# Reshaping a minibinder for a Salinispira pacifica methyltransferase-related protein

Target sequence: MGSLDGCNVLDYGGGEEEVLARMLREQGVRADCWDPVYGHNTLESAPYHRIICCEAAEHFARPGNEFRRMKNLLRSGGLIYVVTRLSDTIDQPLTWWYINDSTHLVFYSCRSWEYIADSFGFTLLRCDSKSQILLQG

Starting binder, 63 residues: MSPEERERYRRAAFRYIDVAFEFLGVEAARAMAELLEKSDLPYASPEDRERVRRALERARRRR

Backbone model:
């Protein structure tokens, strides 16, 4: 990843303390945090060149709504970096209930992210089979 | 900042070390690693301290 000069950044599900957004602002980067549970719901710098979704996707109550929102907030050609535990030993396709069911834990595999990318119009650039996923809008 | 808030902040910051290095560029990675190093981390695990050390080393190599 290159320099953040001129980039708008969103920390999606960034938590109560807004750690990443605060650090980036101290470095002169335009950064917002989206986490309505903690009252962080200001999107002043939209659309974003880069969205970080770190340890948040496994907690989405309605994952499809969240991925659609991220797609809409992302500049064309922008990047989403996702960190979430991947389980290659569990062959559960995401498609049968996780995207639209608010009552279940969401388990992801690289196949899940292939499905998400196709479903919401991203390109899957990387999935490391452990925890790191890179999407392009 | 209360002791509880500082601990939550510290824990949250560790989850971003790899993200900063892999996604935000070397200057952001260095800033995050330096923030964590300057924070009082008396309860940081050896693994967490090693993550900070590696991040700083990677940031130097990308100069």
């Amino acid at each position: 990843m290159g320099s953040l000069d001129g980039c708008n950044v969103l920390d999606y599900g960034g938590g109560e303390e807004e750690v990443l957004a605060r650090m980036l602002r101290e470095q002169g980067v335009r950064a917002d945090c989206w986490d309505p549970v903690y009252g962080h719901n200001t999107l002043e710098s939209a659309p974003y060149h880069r969205i970080i979704c770190c340890e948040a996707a496994e907690h989405f109550a309605r994952p499809g709504n969240e991925f659609r929102r991220m797609k809409n907030l992302l500049r064309s050609g922008g990047l989403i970096y996702v960190v979430t535990r991947l389980s290659d030993t569990i062959d559960q396709p995401l498609t049968w209930w996780y995207i639209n069911d608010s009552t279940h834990l969401v388990f992801y595999s690289c196949r899940s992210w292939e499905y998400i990318a196709d479903s919401f119009g991203f390109t899957l650039l990387r999935c490391d089979s452990k925890s790191q996923i890179l999407l392009q809008g | 900042m209360s002791p509880e808030e500082r601990e939550r902040y510290r824990r949250a910051a560790f989850r971003y070390i790899d993200v900063a290095f892999e996604f935000l560029g070397v200057e952001a990675a260095r800033a995050m690693a330096e923030l964590l190093e300057k924070s009082d981390l008396p309860y940081a695990s050896p693994e967490d301290r090693e993550r900070v050390r590696r991040a700083l080393e990677r940031a130097r190599r990308r100069r």

The target is a methyltransferase-related protein from Salinispira pacifica, possibly one domain of it. Its site includes a helical face (V19, L20, M23, L24, E26, Q27) and strand residues (D11, R50, I52, C54, L79, Y81, L134), with charged loop residues such as E17 and R85. Every structure and outcome here is a prediction, and none rests on a binding measurement.

Each round applies swaps to the binder serving as the current lead and is judged against it. We begin with the starting design, which the model cannot place reliably on the target.

## Round 1

Q: What does L24Y do in the binder's first helix?

A: Predicted binding is weaker. Neither leucine nor the larger tyrosine yields a settled pose, so contacts cannot tell us why.

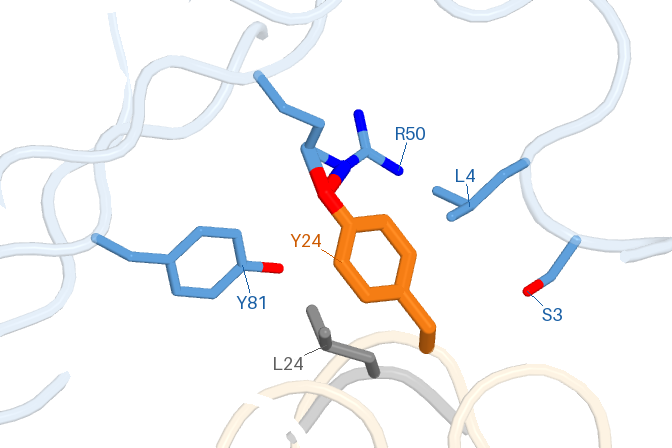
L24Y near target S3, L4, R50 and Y81, with the old binder laid onto the new pose (old side chain gray, new orange, target residues blue). Dashes in these pictures mark polar contacts in a single prediction; the text goes by what most predictions agree on, which may be fewer bonds.

## Round 2

Q: And a small polar side chain at that position, L24N?

A: This design is predicted to bind worse. Its placement remains uncertain, and the original leucine stays.

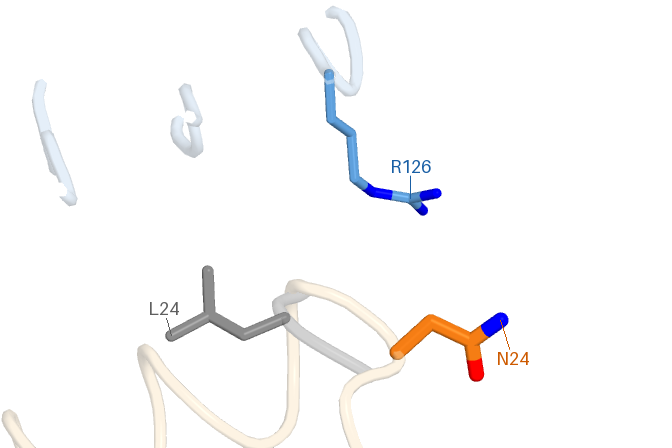
L24N near target R126, with the old binder laid onto the new pose.

## Round 3

Q: What follows from Y16V+F23V, which trims two aromatic residues of helix 1?

A: The binder is less likely to bind, by the model. Valine offers less surface to bury than either ring, but without a trustworthy pose we cannot apportion the loss.

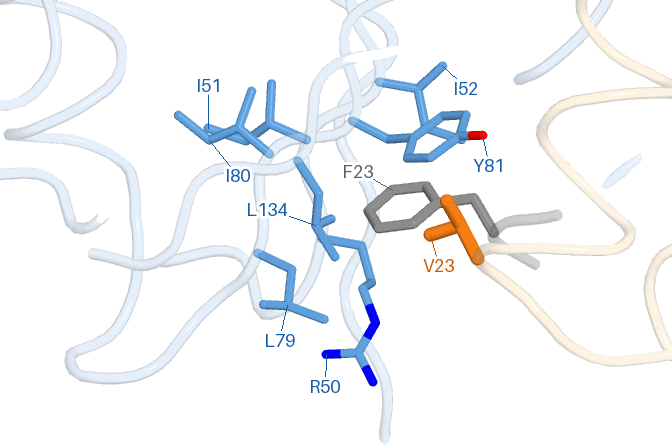
F23V with target R50, I52, L79, Y81 and L134.

## Round 4

Q: How does E22L, removing a charge from helix 1, fare?

A: Predicted affinity is lower. There is still no dependable interface to explain it, and the starting design remains the current lead.

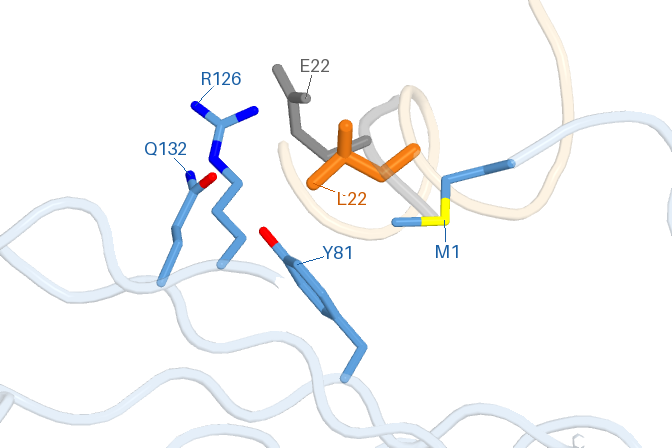
E22L with target M1, Y81, R126 and Q132.

## Round 5

Q: What happens with A28V in helix 2?

A: The design is expected to be a much stronger binder and becomes the current lead. A well-defined pose appears, with binder V28 resting against target Q27. Valine's two extra methyl groups plausibly reach surface that alanine cannot, helping to seat the binder against the target's helix.

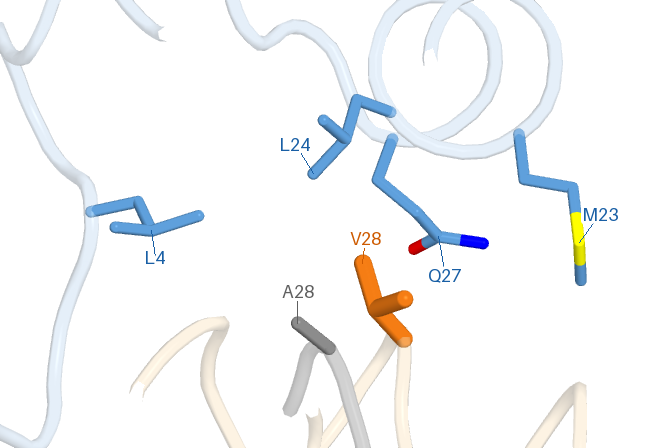
A28V with target L4, M23, L24 and Q27.

## Round 6

Q: What comes of R8E+E22Y, both in helix 1?

A: Predicted binding is far weaker, and the pose dissolves into uncertainty. In the current lead, binder R8 forms a salt bridge with target E17, and binder E22 lies against target Y81. Reversing the charge at position 8 could turn attraction into repulsion, though the bulky tyrosine may also contribute.

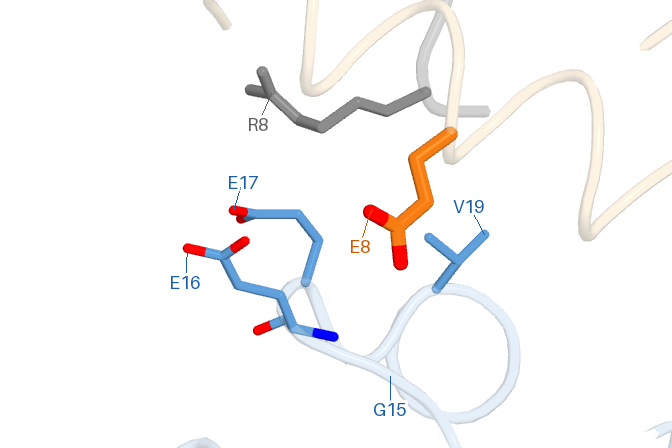
R8E with target G15, E16, E17 and V19.

## Round 7

Q: What about a charge reversal in helix 2, E27R?

A: It is predicted to bind worse. Binder E27 only grazes target Q27, whereas arginine hydrogen-bonds to that residue's backbone and makes a salt bridge with target D5. Binder V28 also gains contact with target L24. These additions do not account for the decline, and the swap is not kept.

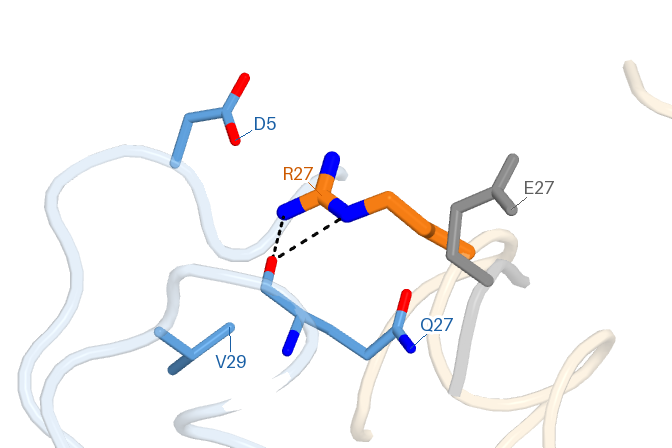
E27R with target D5, Q27 and V29.

## Round 8

Q: How does L35M, further along helix 2, compare?

A: By the model, this variant is less likely to bind. Methionine settles against target M23, which leucine only brushes, and binder E22 gains a salt bridge with target R126. Ordering a flexible methionine may carry a cost, but the contacts themselves offer no explanation.

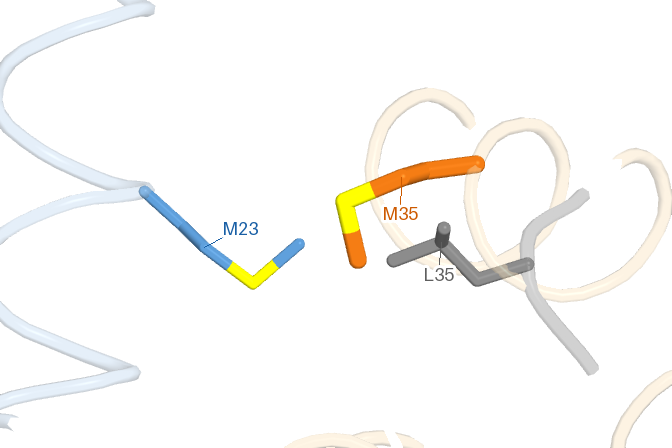
L35M beside target M23.

## Round 9

Q: Where does Y9R+F23L, in helix 1, take us?

A: Predicted affinity is much lower, and no reliable pose survives. In the current lead, binder Y9 covers target V19 and M23 and hydrogen-bonds to target E26. Binder F23 nestles among target M1, R50, I52, L79, Y81 and L134, its backbone hydrogen-bonded to R50. Arginine is a poor cover for nonpolar surface, and leucine may underfill the pocket, so either swap could be responsible.

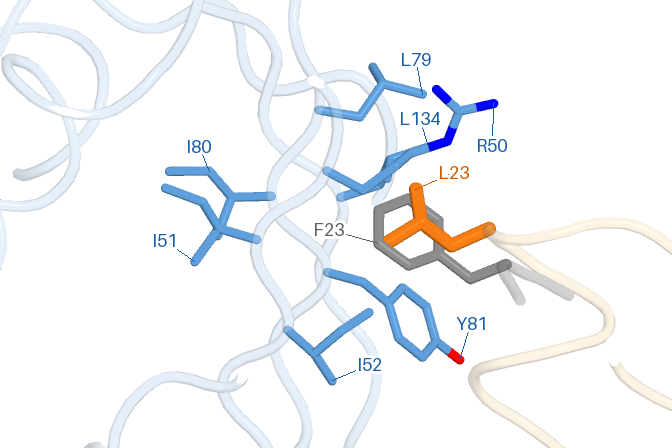
F23L with target R50, I52, L79, Y81 and L134.

## Round 10

Q: What results from E27R+V28I, at adjacent positions in helix 2?

A: Predicted binding is much stronger, and both swaps enter the current lead. Binder R27 replaces glutamate's glancing contact with a hydrogen bond to the backbone of target Q27. Binder I28 keeps valine's contact with Q27 and reaches target L24 too. Elsewhere, binder Y9 now lies against target E26, and binder V19 takes over from binder R15 in packing against target C54.

Since E27R alone lowers predicted binding, the larger hydrophobic side chain at 28 probably matters. V28I is not tested alone, however, so the gain belongs to the pair.

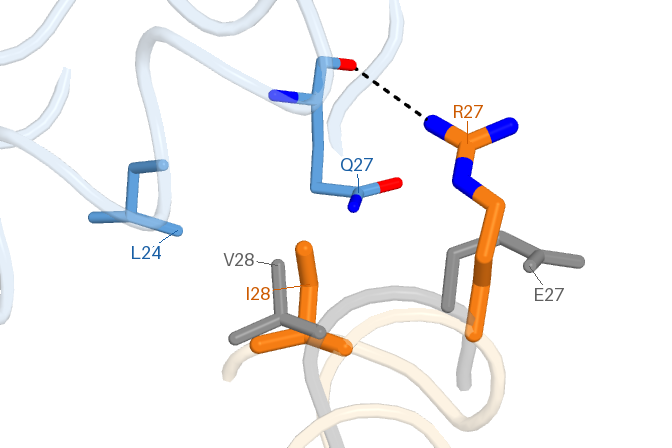
V28I and E27R with target L24 and Q27.

## Round 11

Q: Back in helix 1, what does V19M+E22N do?

A: The result is expected to be a far weaker binder. Binder M19 retains valine's contacts with target I52 and Y81 but trades C54 for L20. Binder N22 holds no lasting contact, whereas glutamate touches target Y81 and pairs with target R126.

The pose shifts: binder Y9 loses target E26, and binder Y16 loses target I52. New salt bridges, from binder R8 to target E16 and binder R27 to target D5, apparently cannot compensate. The longer methionine or the missing charge could each disturb the fit.

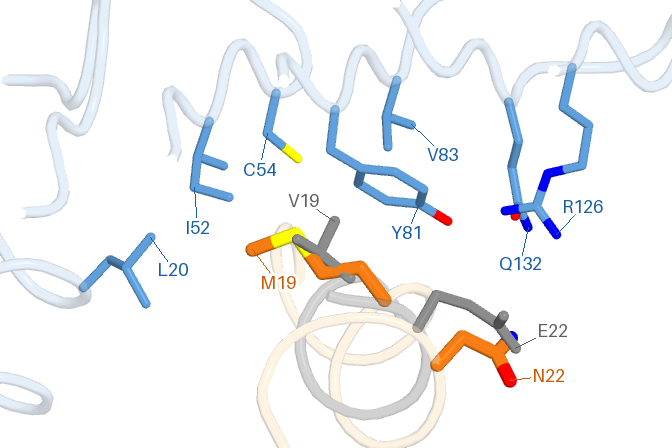
V19M and E22N with target L20, I52, C54, Y81 and R126.

## Round 12

Q: What is the effect of A31G in helix 2?

A: The design is predicted to bind much worse. Binder A31 has no persistent target contact, and glycine merely skims target Q27. Yet binder R15 loses its hydrogen bond to the backbone of target G13, binder Y16 leaves target I52, and binder L24 leaves target L20, although binder R8 gains a salt bridge with target E17. Glycine tends to loosen helices, so this alanine may support the interface indirectly.

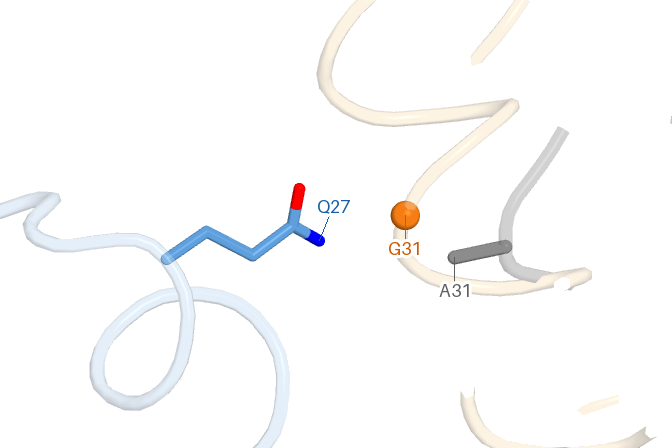
A31G beside target Q27.

## Round 13

Q: What does I28L, an exchange of isomers in helix 2, bring?

A: Predicted affinity is higher, making this the current lead. Isoleucine touches target L24 and Q27, while leucine touches target M23 and L24. Branching farther from the backbone seems to direct the side chain toward a more hydrophobic patch, and leucine also suits a helix better.

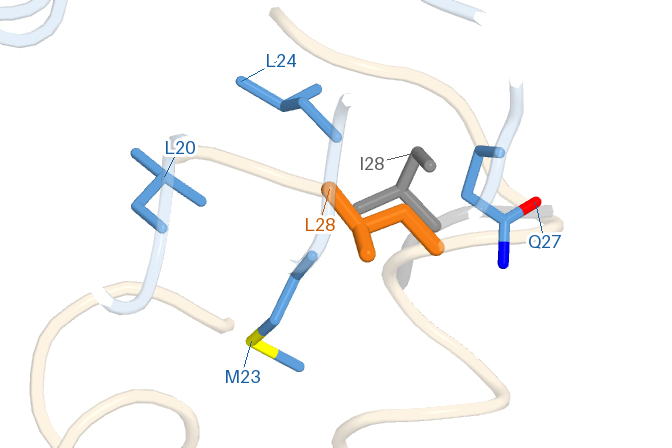
I28L with target L20, M23, L24 and Q27.

## Round 14

Q: How does Y9W+A31G, one swap in each of the first two helices, perform?

A: It is far less likely to bind, by the model. Binder W9 covers target V19, M23 and E26 as tyrosine does, but loses the hydrogen bond to E26. Neither residue at binder position 31 makes steady contact. A31G alone already costs much predicted affinity, so tryptophan's share is unclear.

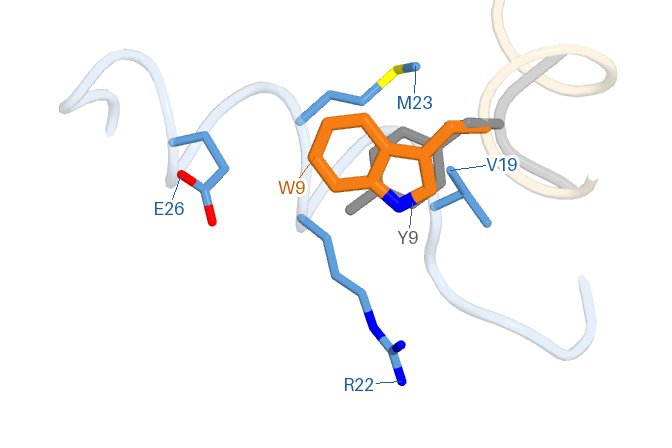
Y9W, from Y9W+A31G, with target V19, R22, M23 and E26.

## Round 15

Q: And Y9W+E22R, both in helix 1?

A: Predicted binding is much weaker. Binder W9 again lacks tyrosine's hydrogen bond to target E26. Binder R22 keeps glutamate's contact with target Y81 and adds packing and a hydrogen bond with target Q132. The lost tyrosine hydroxyl is a reasonable suspect, but so is a positive charge near target R126.

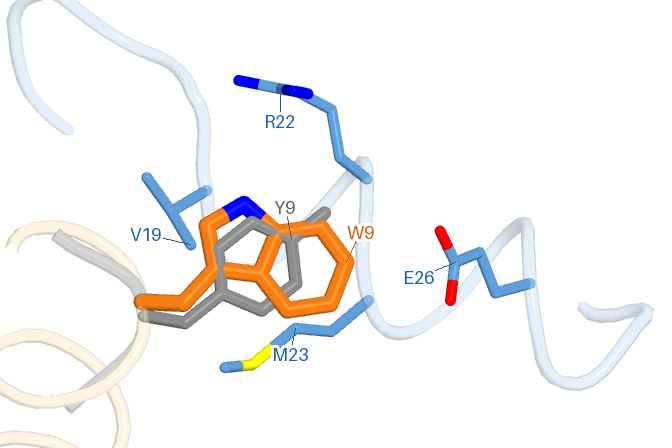
Y9W, from Y9W+E22R, with target V19, R22, M23 and E26.

## Round 16

Q: What does R62L do in the binder's C-terminal tail?

A: This variant is expected to be a weaker binder. Neither side chain has a sustained contact with the target, so the interface leaves the result unexplained.

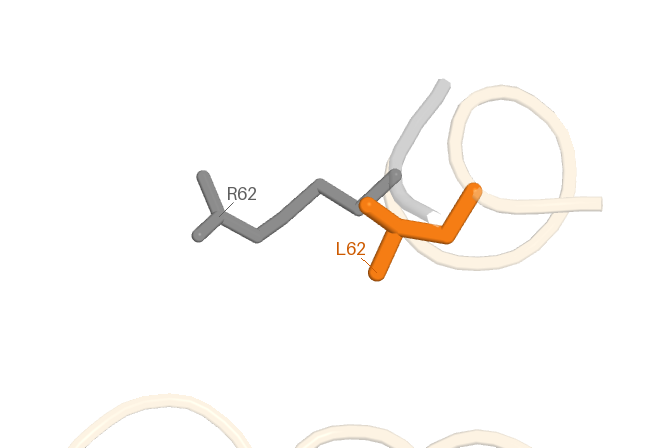
R62L, with no target residue close enough to be drawn.

## What the target wants

The best design comes from round 13 and carries E27R+A28L relative to the start. Its predicted binding is far stronger than the starting design's, and the model places it with confidence.

Final binder: MSPEERERYRRAAFRYIDVAFEFLGVRLARAMAELLEKSDLPYASPEDRERVRRALERARRRR

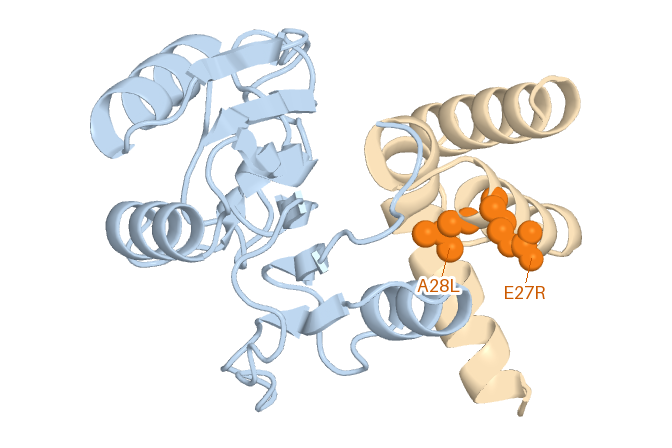
The whole final complex, with the target pale blue, the binder pale orange and side chains that differ from the start as orange spheres.

The predictions favor a hydrophobic core laid down by helix 1. Binder F23 fills the pocket around target I52, L79, Y81 and L134, while binder V19 and L24 add nonpolar packing on I52. Two tyrosines combine packing with hydrogen bonds: binder Y9 to target E26, and binder Y16 to target D11. Positions 9, 16, 19 and 23 change only in paired swaps, so their individual preferences remain inferences.

In helix 2, the model prefers a sizeable aliphatic residue at binder position 28, with leucine against target M23 and L24 the best tried. Binder M32 also covers target M23. Binder R27 hydrogen-bonds to target Q27, but is favored only alongside a larger residue at 28.

Polar contacts complete the modelled rim: binder E5 pairs with target R22, binder E47 pairs with target R85, and binder R15 hydrogen-bonds to the backbone of target G13 and C54. Keeping binder R8 beside target E17 and binder E22 against target Y81 also fits the results.

The predictions argue against shrinking the binder's interface aromatics, replacing its Y9, putting glycine at 31, or introducing methionine at 35 or leucine at 62. They also discourage chasing extra salt bridges, which repeatedly appear here in designs predicted to bind worse.